# Mutating a minibinder against a DUF4160 protein

The target is a DUF4160 domain-containing protein from Pseudomonadota.

Target sequence: MPTLATFSTFVIRMYFEDHNPPHVHVVGPEFAAKVVIADGRVIRGALPARAEREAADWIAANRALLMAKWAEFQ

Starting binder sequence: LIHIIKIIKRLIKIIKKYLRYLQRALDRADRRVKEAEARGASERTVRRAIIAAARVDDRKDYQQARLSRAERRLRRLQ

Predicted structure:
Amino acid sequence: MPTLATFSTFVIRMYFEDHNPPHVHVVGPEFAAKVVIADGRVIRGALPARAEREAADWIAANRALLMAKWAEFQ
Amino acid sequence: LIHIIKIIKRLIKIIKKYLRYLQRALDRADRRVKEAEARGASERTVRRAIIAAARVDDRKDYQQARLSRAERRLRRLQ
Repeated sequence: MPTLATFSTFVIRMYFEDHNPPHVHVVGPEFAAKVVIADGRVIRGALPARAEREAADWIAANRALLMAKWAEFQ
Repeated sequence: LIHIIKIIKRLIKIIKKYLRYLQRALDRADRRVKEAEARGASERTVRRAIIAAARVDDRKDYQQARLSRAERRLRRLQ
């Protein structure tokens, strides 16, 4: 279970051989979301505003690395 | 080697059974979102239903990843 990043109230994970589009899972004690790497769009679930901002900023800052990791995981 | 293959095959069967359960749970959670939306439930109620479905979806995707890895390992051993 590869955790890619750990924040105070959530973690960001990527699973091996996961379905498209390329995405990460943002999971906290009381929320969960599936977030598209390419644009930071939430395609399932919901995030508190602060978590959404922090996750989106981190994803944007690491987009190329995440896409490379996604390809590796396939 | 034969013992390891048998163990992996058993693991695959267990994960597949759990994935069928998780798919049914996801279908139920998705229906609850649609039903809450259709009856005009509060934003909080709809949001909670959406989050519940996402938690099931996350668990399903994790188990799918475990299955894929186990199947790959089995193919390498045969």

All structures and outcomes here are a structural model's predictions, plausible but never checked by experiment.

## 1. A65D

Ala65, on the binder's second helix, rests against the target's Tyr15 and Phe16. How does an aspartate here compare with the starting design?

Prediction: The variant is superior by the score and becomes the parent, the design that mutations build on until another surpasses it. Asp65 stays against Tyr15 and hydrogen-bonds to the backbone of Phe16. A short carboxylate is a good partner for a backbone NH, which probably outweighs binder Asp61 losing its hydrogen bonds to target His19 and His25.

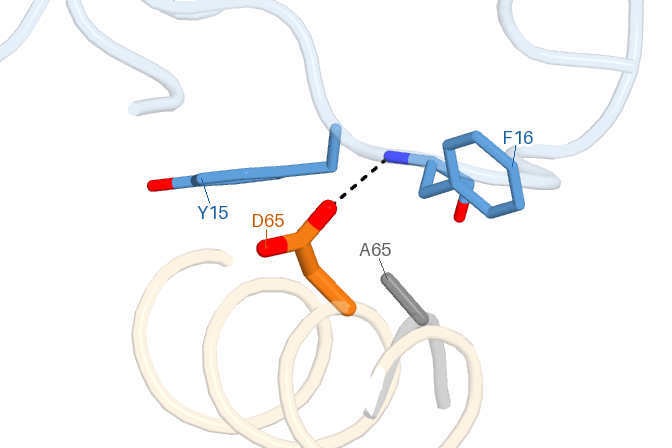
A65D, with the old side chain in gray, the new one in orange, and the target's Tyr15 and Phe16 in blue. Throughout, dashed lines are the polar contacts of just the one model drawn; some don't hold up in repeat predictions, and the text doesn't count them.

## 2. I51Y

The binder's Ile51, on the second helix, makes nonpolar contact with target Phe31 and Ala46. What happens when it becomes an aromatic tyrosine?

Prediction: By the score, I51Y is inferior to the parent. Tyr51 touches the same residues, but binder Arg47 lets go of target Ala46 and Leu47, and binder Ala54 leaves target Arg44. The larger ring may displace its neighbors while finding no new partner.

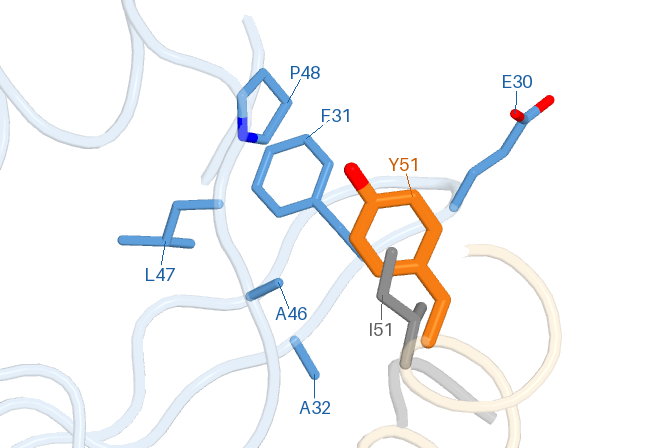
I51Y beside target Phe31, Ala46 and Leu47.

## 3. I50R

Next door, binder Ile50 lies over the target's Gly45. How does a long, positively charged arginine fare there?

Prediction: The two designs are about level by the score, so Ile50 stays. Arg50 covers Gly45 too, without forming a salt bridge. Glycine offers only backbone, and arginine's hydrocarbon stem can probably lie along it much as isoleucine does.

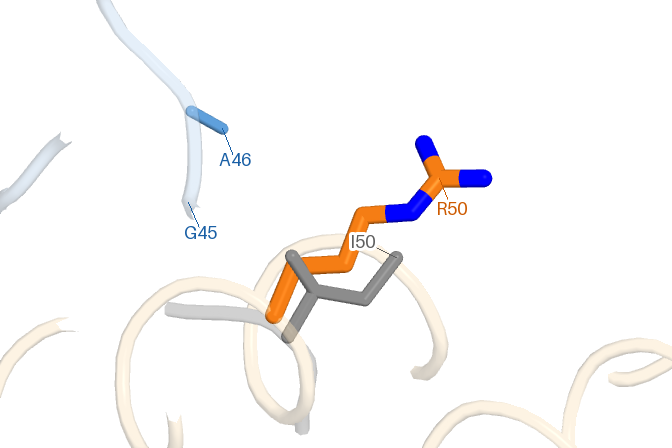
I50R with target Gly45 and Ala46.

## 4. D65E

Binder Asp65 touches target Tyr15 and hydrogen-bonds to the Phe16 backbone. What comes of glutamate, which has the same charge and one more methylene?

Prediction: Glutamate is inferior by the score, and Asp65 is kept. Glu65 retains the Phe16 bond, adds one to the backbone of target Met1, and leans on Met1, Tyr15 and Phe16. These richer contacts do not explain the decline; perhaps the longer chain is costlier to hold in place.

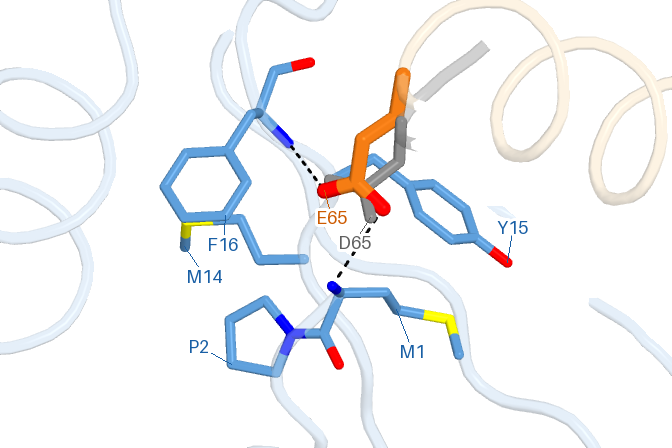
D65E among target Met1, Tyr15 and Phe16.

## 5. D58Y+Y62D

Midway along the binder's second helix, Asp58 forms a salt bridge with target Arg13 and hydrogen bonds with Tyr15 and His25. Binder Tyr62 sits against target Pro2 and Tyr15. What if the acid and the ring trade places?

Prediction: The swap is far inferior by the score and is dropped. The binder can no longer be placed reliably on the target, so its new contacts are unknown. A ring at 58 may crowd a site that suits an acid, though either mutation could be responsible.

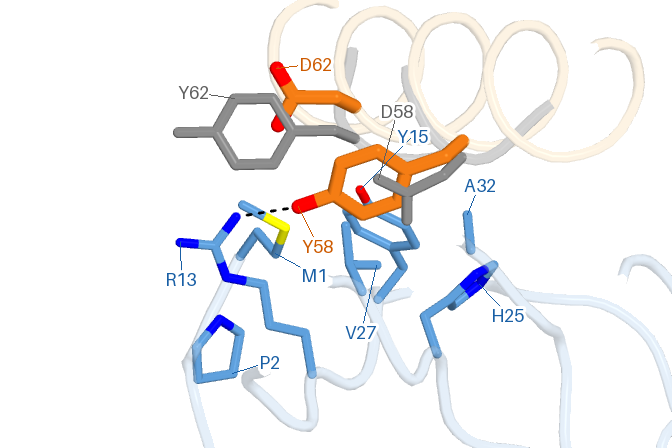
D58Y+Y62D with target Pro2, Arg13, Tyr15 and His25.

## 6. R69M

Toward the end of the second helix, binder Arg69 lies against target Phe16. How does uncharged methionine compare?

Prediction: The score ranks R69M as inferior, leaving the parent unchanged. Met69 gives up Phe16 and only grazes target Met1. A positive side chain can interact favorably with an aromatic ring, which may be what methionine lacks here.

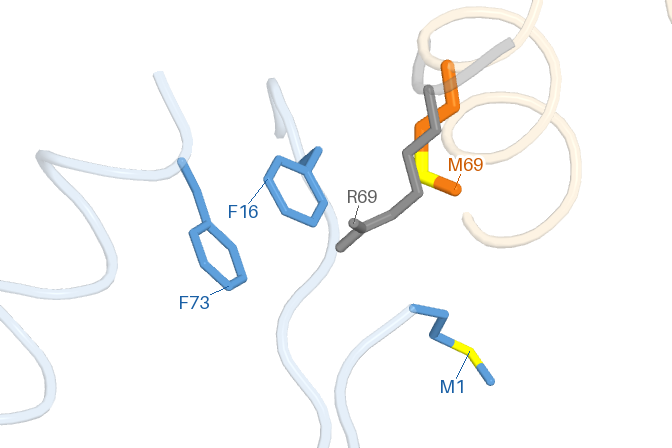
R69M near target Met1, Phe16 and Phe73.

## 7. R47D+D65N

Early in the second helix, binder Arg47 touches target Ala46 and hydrogen-bonds to the Leu47 backbone. Binder Asp65 engages target Tyr15 and the Phe16 backbone. What follows from reversing the first charge and neutralizing the second?

Prediction: This pair is far inferior by the score, and neither mutation is kept. Asp47 finds no lasting partner, whereas Asn65 preserves the Phe16 bond and touches both rings. Suspicion falls on position 47, since a carboxylate cannot replace arginine as a hydrogen-bond donor, but the lost charge at 65 could also matter.

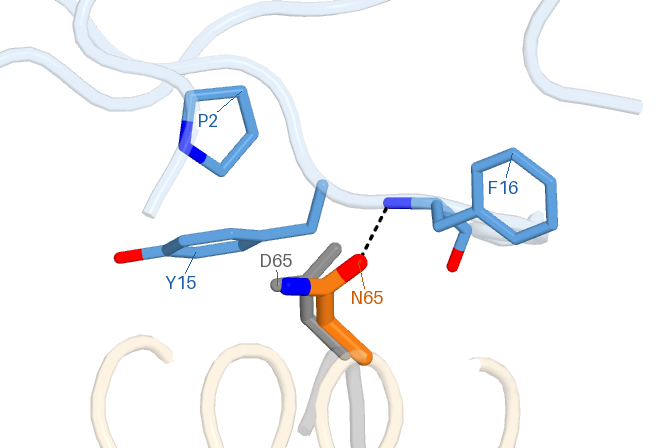
The D65N mutation beside target Pro2, Tyr15 and Phe16.

## 8. D58E

Binder Asp58 pairs with target Arg13, hydrogen-bonds to Tyr15 and His25, and rests on Tyr15. What does lengthening it to glutamate do?

Prediction: D58E is superior by the score and joins A65D in the parent. Glu58 keeps all those interactions and also nestles against target His25, Val27 and Ala32. The added methylene probably fills the site more fully while the carboxylate still meets its polar partners.

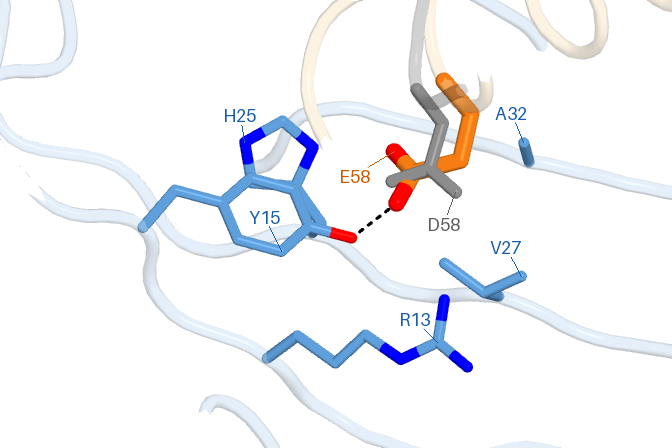
D58E among target Arg13, Tyr15, His25, Val27 and Ala32.

## 9. I50Y

The binder's Ile50 still covers target Gly45. How does a flat tyrosine ring do in its place?

Prediction: The score is essentially unchanged, and the parent stands. Tyr50 also lies on Gly45, while contacts elsewhere are both gained and lost. With isoleucine, arginine and tyrosine faring alike, this spot seems to accept large side chains of quite different chemistry.

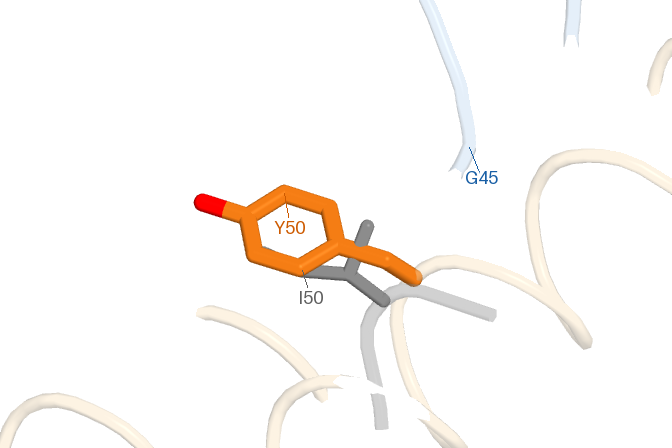
I50Y next to target Gly45.

## 10. R72M

Near the binder's C-terminus, Arg72 touches target Phe16 and forms a salt bridge with Glu17. What is the effect of methionine here?

Prediction: Methionine proves inferior by the score, so Arg72 remains. Met72 still reaches Phe16 but cannot pair with Glu17. No other contact changes, making the missing salt bridge the likely cause.

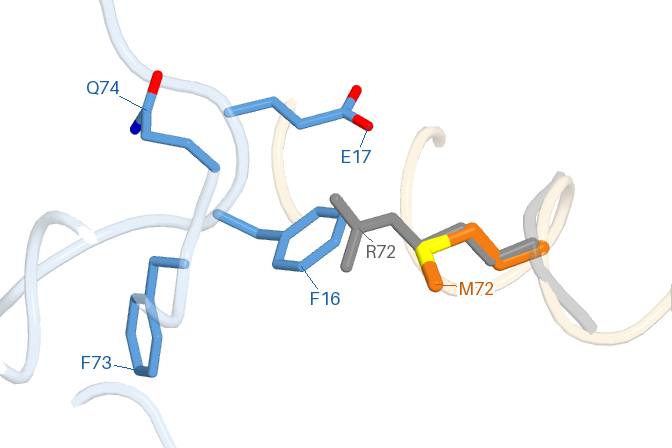
R72M with target Phe16 and Glu17.

## 11. D30Y

From the binder's first helix, Asp30 forms a salt bridge with Arg44 in a target loop. How does tyrosine compare as a partner for that arginine?

Prediction: It is far inferior by the score, and Asp30 stays. Tyr30 lies against Arg44 and hydrogen-bonds to it, but offers no opposing charge. Binder Asp57 also stops packing against Arg44. The arginine apparently favors a compact acid over a bulky neutral partner.

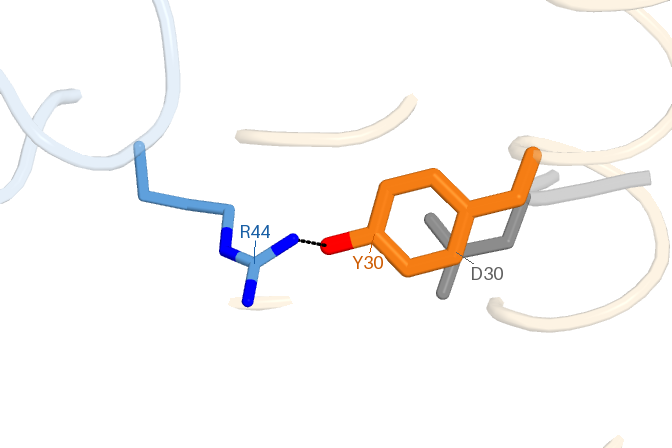
D30Y beside target Arg44.

## 12. L26V+R55L

Leu26, on the binder's first helix, only brushes target Arg44. Arg55, on its second, contacts target Glu30 and Phe31 and hydrogen-bonds to the Pro29 backbone. What happens with valine at 26 and leucine at 55?

Prediction: Together they are superior by the score, and both enter the parent. Val26 remains at the fringe of Arg44. Leu55 loses the backbone bond but stays against Glu30 and Phe31, and binder Tyr62 gains contact with target Arg13. Leucine may cover Phe31 with less flexibility and no charge to bury, but neither mutation can be credited alone.

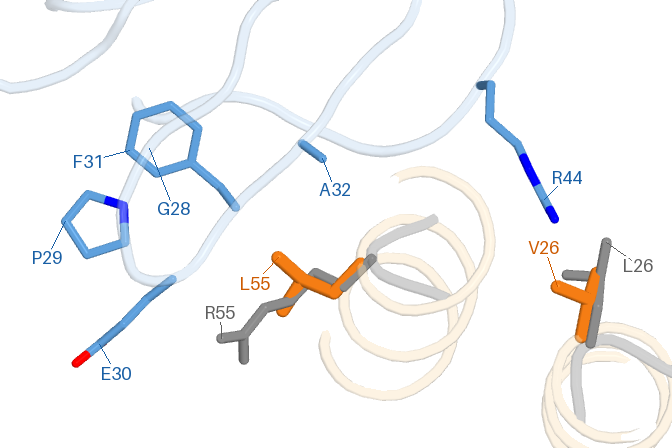
L26V+R55L with target Pro29, Glu30, Phe31 and Arg44.

## 13. I50A+E58D

Binder Ile50 lies on target Gly45, while binder Glu58 engages target Arg13, Tyr15, His25, Val27 and Ala32. What results from shortening both side chains?

Prediction: The result is far inferior by the score and is set aside. Ala50 hardly reaches Gly45. Asp58 keeps the salt bridge and hydrogen bonds but no longer packs against His25 or Ala32. Undoing the gain of variant 8 probably explains part of the drop, and uncovering Gly45 may add to it.

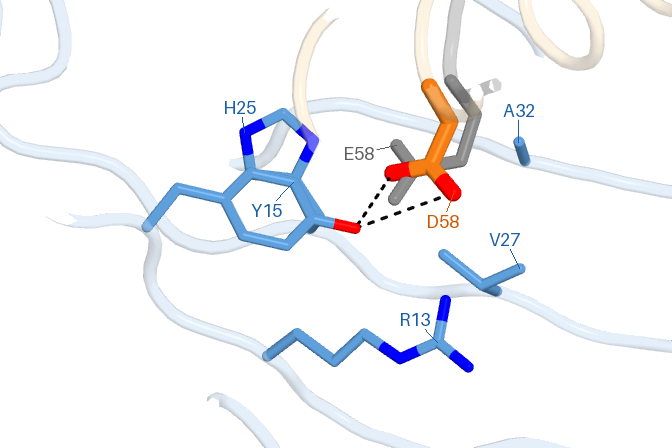
The E58D mutation with target Arg13, Tyr15, His25, Val27 and Ala32.

## 14. E58W

The binder's Glu58 bonds with target Arg13, Tyr15 and His25 and touches the nonpolar Val27 and Ala32. How does tryptophan fare in this partly aromatic setting?

Prediction: By the score it is far inferior, and Glu58 is retained. The model finds no dependable arrangement of the complex. Tryptophan is probably too bulky for the site, and it cannot balance the charge of Arg13.

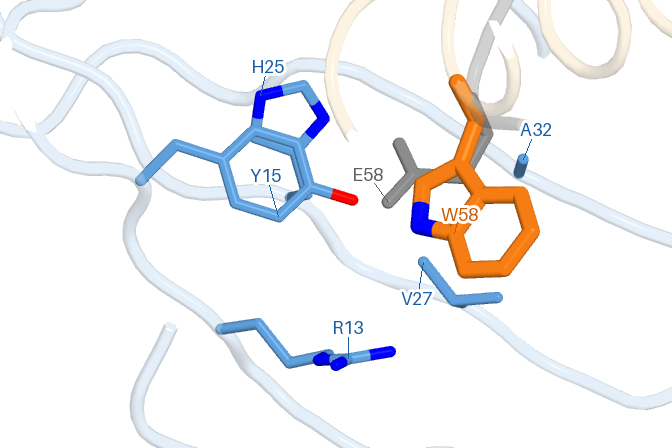
E58W with target Arg13, Tyr15, His25, Val27 and Ala32.

## 15. A53I+E58V

Ala53, on the binder's second helix, just skims target Arg44. Binder Glu58 sits among target Arg13, Tyr15, His25, Val27 and Ala32. What if both become branched and nonpolar?

Prediction: The parent stands, as this variant is far inferior by the score. Its placement on the target is too uncertain to assign contacts. Valine cannot make glutamate's polar bonds, and both new residues are beta-branched, which helices tend to disfavor. Either effect could contribute, and the mutations' shares are unknown.

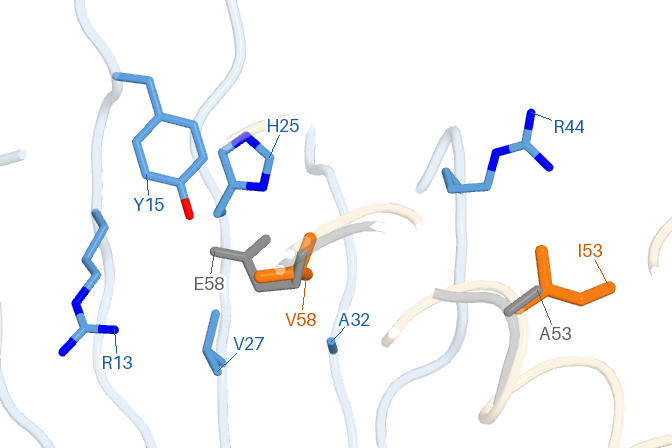
A53I+E58V with target Arg13, Tyr15, His25 and Arg44.

## 16. V26A

Binder Val26 makes only glancing contact with target Arg44. What does trimming it to alanine do?

Prediction: V26A is inferior by the score, so valine stays. Ala26 has no stable contact with the target, and binder Asp57 loses both its salt bridge to target Lys34 and its packing against Arg44. Valine may therefore act indirectly, helping to position the residues around it.

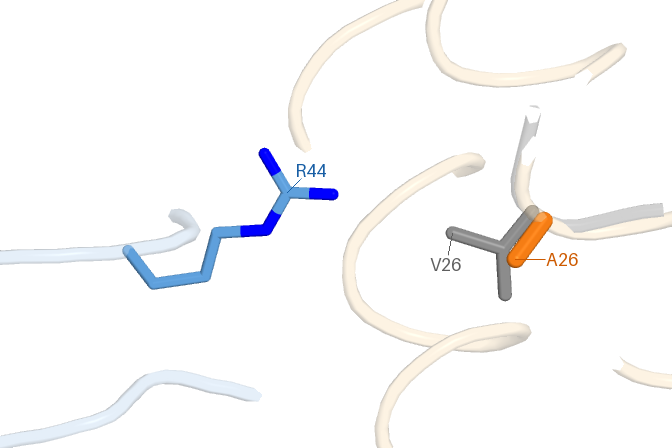
V26A near target Arg44.

## 17. R69K

Binder Arg69 leans on target Phe16. How does lysine, with an amine in place of the guanidinium group, compare?

Prediction: Lysine is roughly equivalent by the score, and the parent keeps arginine. Lys69 maintains the Phe16 contact. Set beside the methionine of variant 6, this suggests that a long, positive side chain matters more than the exact shape of its tip.

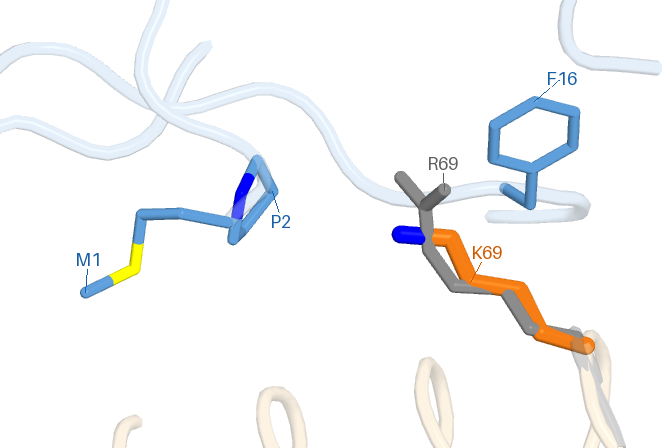
R69K with target Met1, Pro2 and Phe16.

## 18. R47Q+E58G

Binder Arg47 hydrogen-bonds to the backbone of target Leu47, and binder Glu58 occupies the site around target Arg13, Tyr15 and His25. What happens with glutamine at 47 and glycine at 58?

Prediction: The score marks the combination as far inferior, and it is discarded. Gln47 merely brushes target Ala46, Gly58 makes no persistent contact, and binder Tyr62 comes away from target Pro2, Arg13 and Tyr15. Glycine probably empties the site and loosens the helix, although the lost Arg47 bond may contribute.

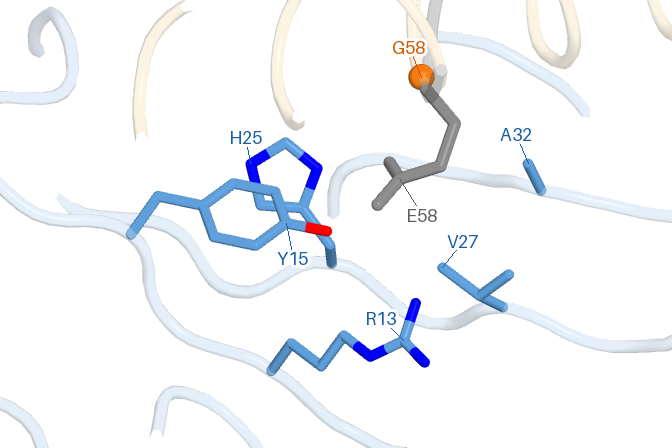
The E58G mutation with target Arg13, Tyr15, His25, Val27 and Ala32.

## 19. A54M

Ala54, on the binder's second helix, sits against Ala32 in a target strand. What is the effect of a longer nonpolar side chain, methionine?

Prediction: A54M is far inferior by the score, and alanine remains. Met54 contacts target Gly45 and Ala46 instead of Ala32. The binder's Asp30, Arg47 and Ile50 lose their respective links to target Arg44, Leu47 and Gly45. Methionine seems too large for the gap and likely wedges the binder away from this loop.

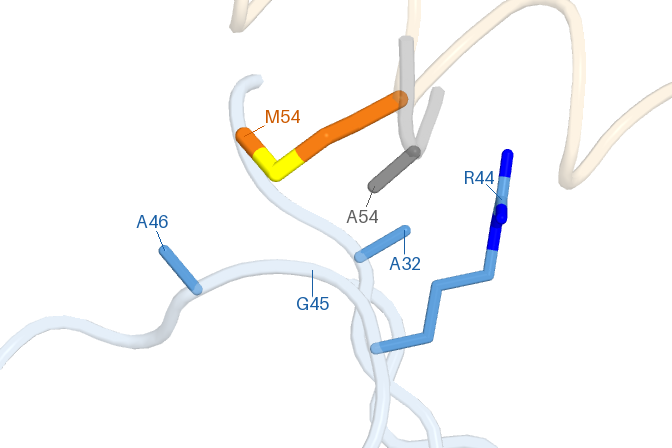
A54M among target Ala32, Arg44, Gly45 and Ala46.

## What this target wants from a binder

The best design is variant 12, carrying L26V+R55L+D58E+A65D. It is far superior to the starting design by the score, and its interface is predicted with confidence.

Final binder sequence: LIHIIKIIKRLIKIIKKYLRYLQRAVDRADRRVKEAEARGASERTVRRAIIAAALVDERKDYQQDRLSRAERRLRRLQ

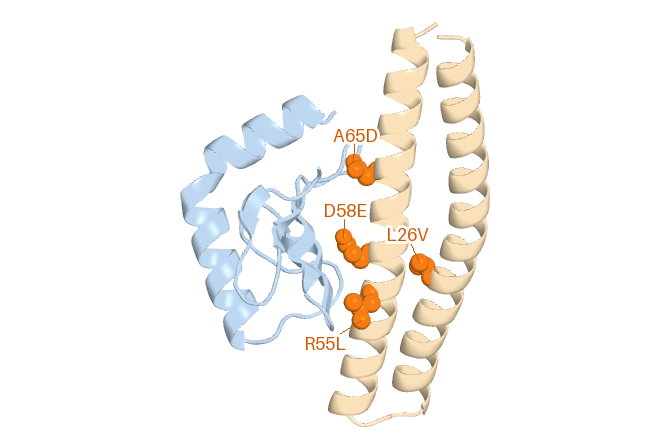
The final complex, with the target in pale blue, the binder in pale orange and the side chains that differ from the start as orange spheres.

The predictions favor an interface carried by the binder's second helix and centered on glutamate at 58, which bonds with target Arg13, Tyr15 and His25 while reaching Val27 and Ala32. Acid length depends on the site: at binder position 65, facing the target's Phe16 backbone, aspartate is preferred to both alanine and glutamate. Binder Asp30 and Asp57 supply further negative charge opposite target Arg44, and Asp57 also pairs with Lys34.

Toward the ends of that helix, the predictions favor positive side chains: arginine or lysine at 69 against target Phe16, arginine at 72 for target Glu17 and, less certainly, arginine at 47 for the target's Leu47 backbone. For packing, they favor a small alanine at binder position 54, isoleucine at 51, and Leu55 together with Val26. Position 50 accepts a range of large residues.

The changes predicted to weaken binding, and so the ones to avoid, are removing the acid at binder position 30 or 58, adding bulk at 51 or 54, putting methionine at 69 or 72, and shrinking 26 to alanine.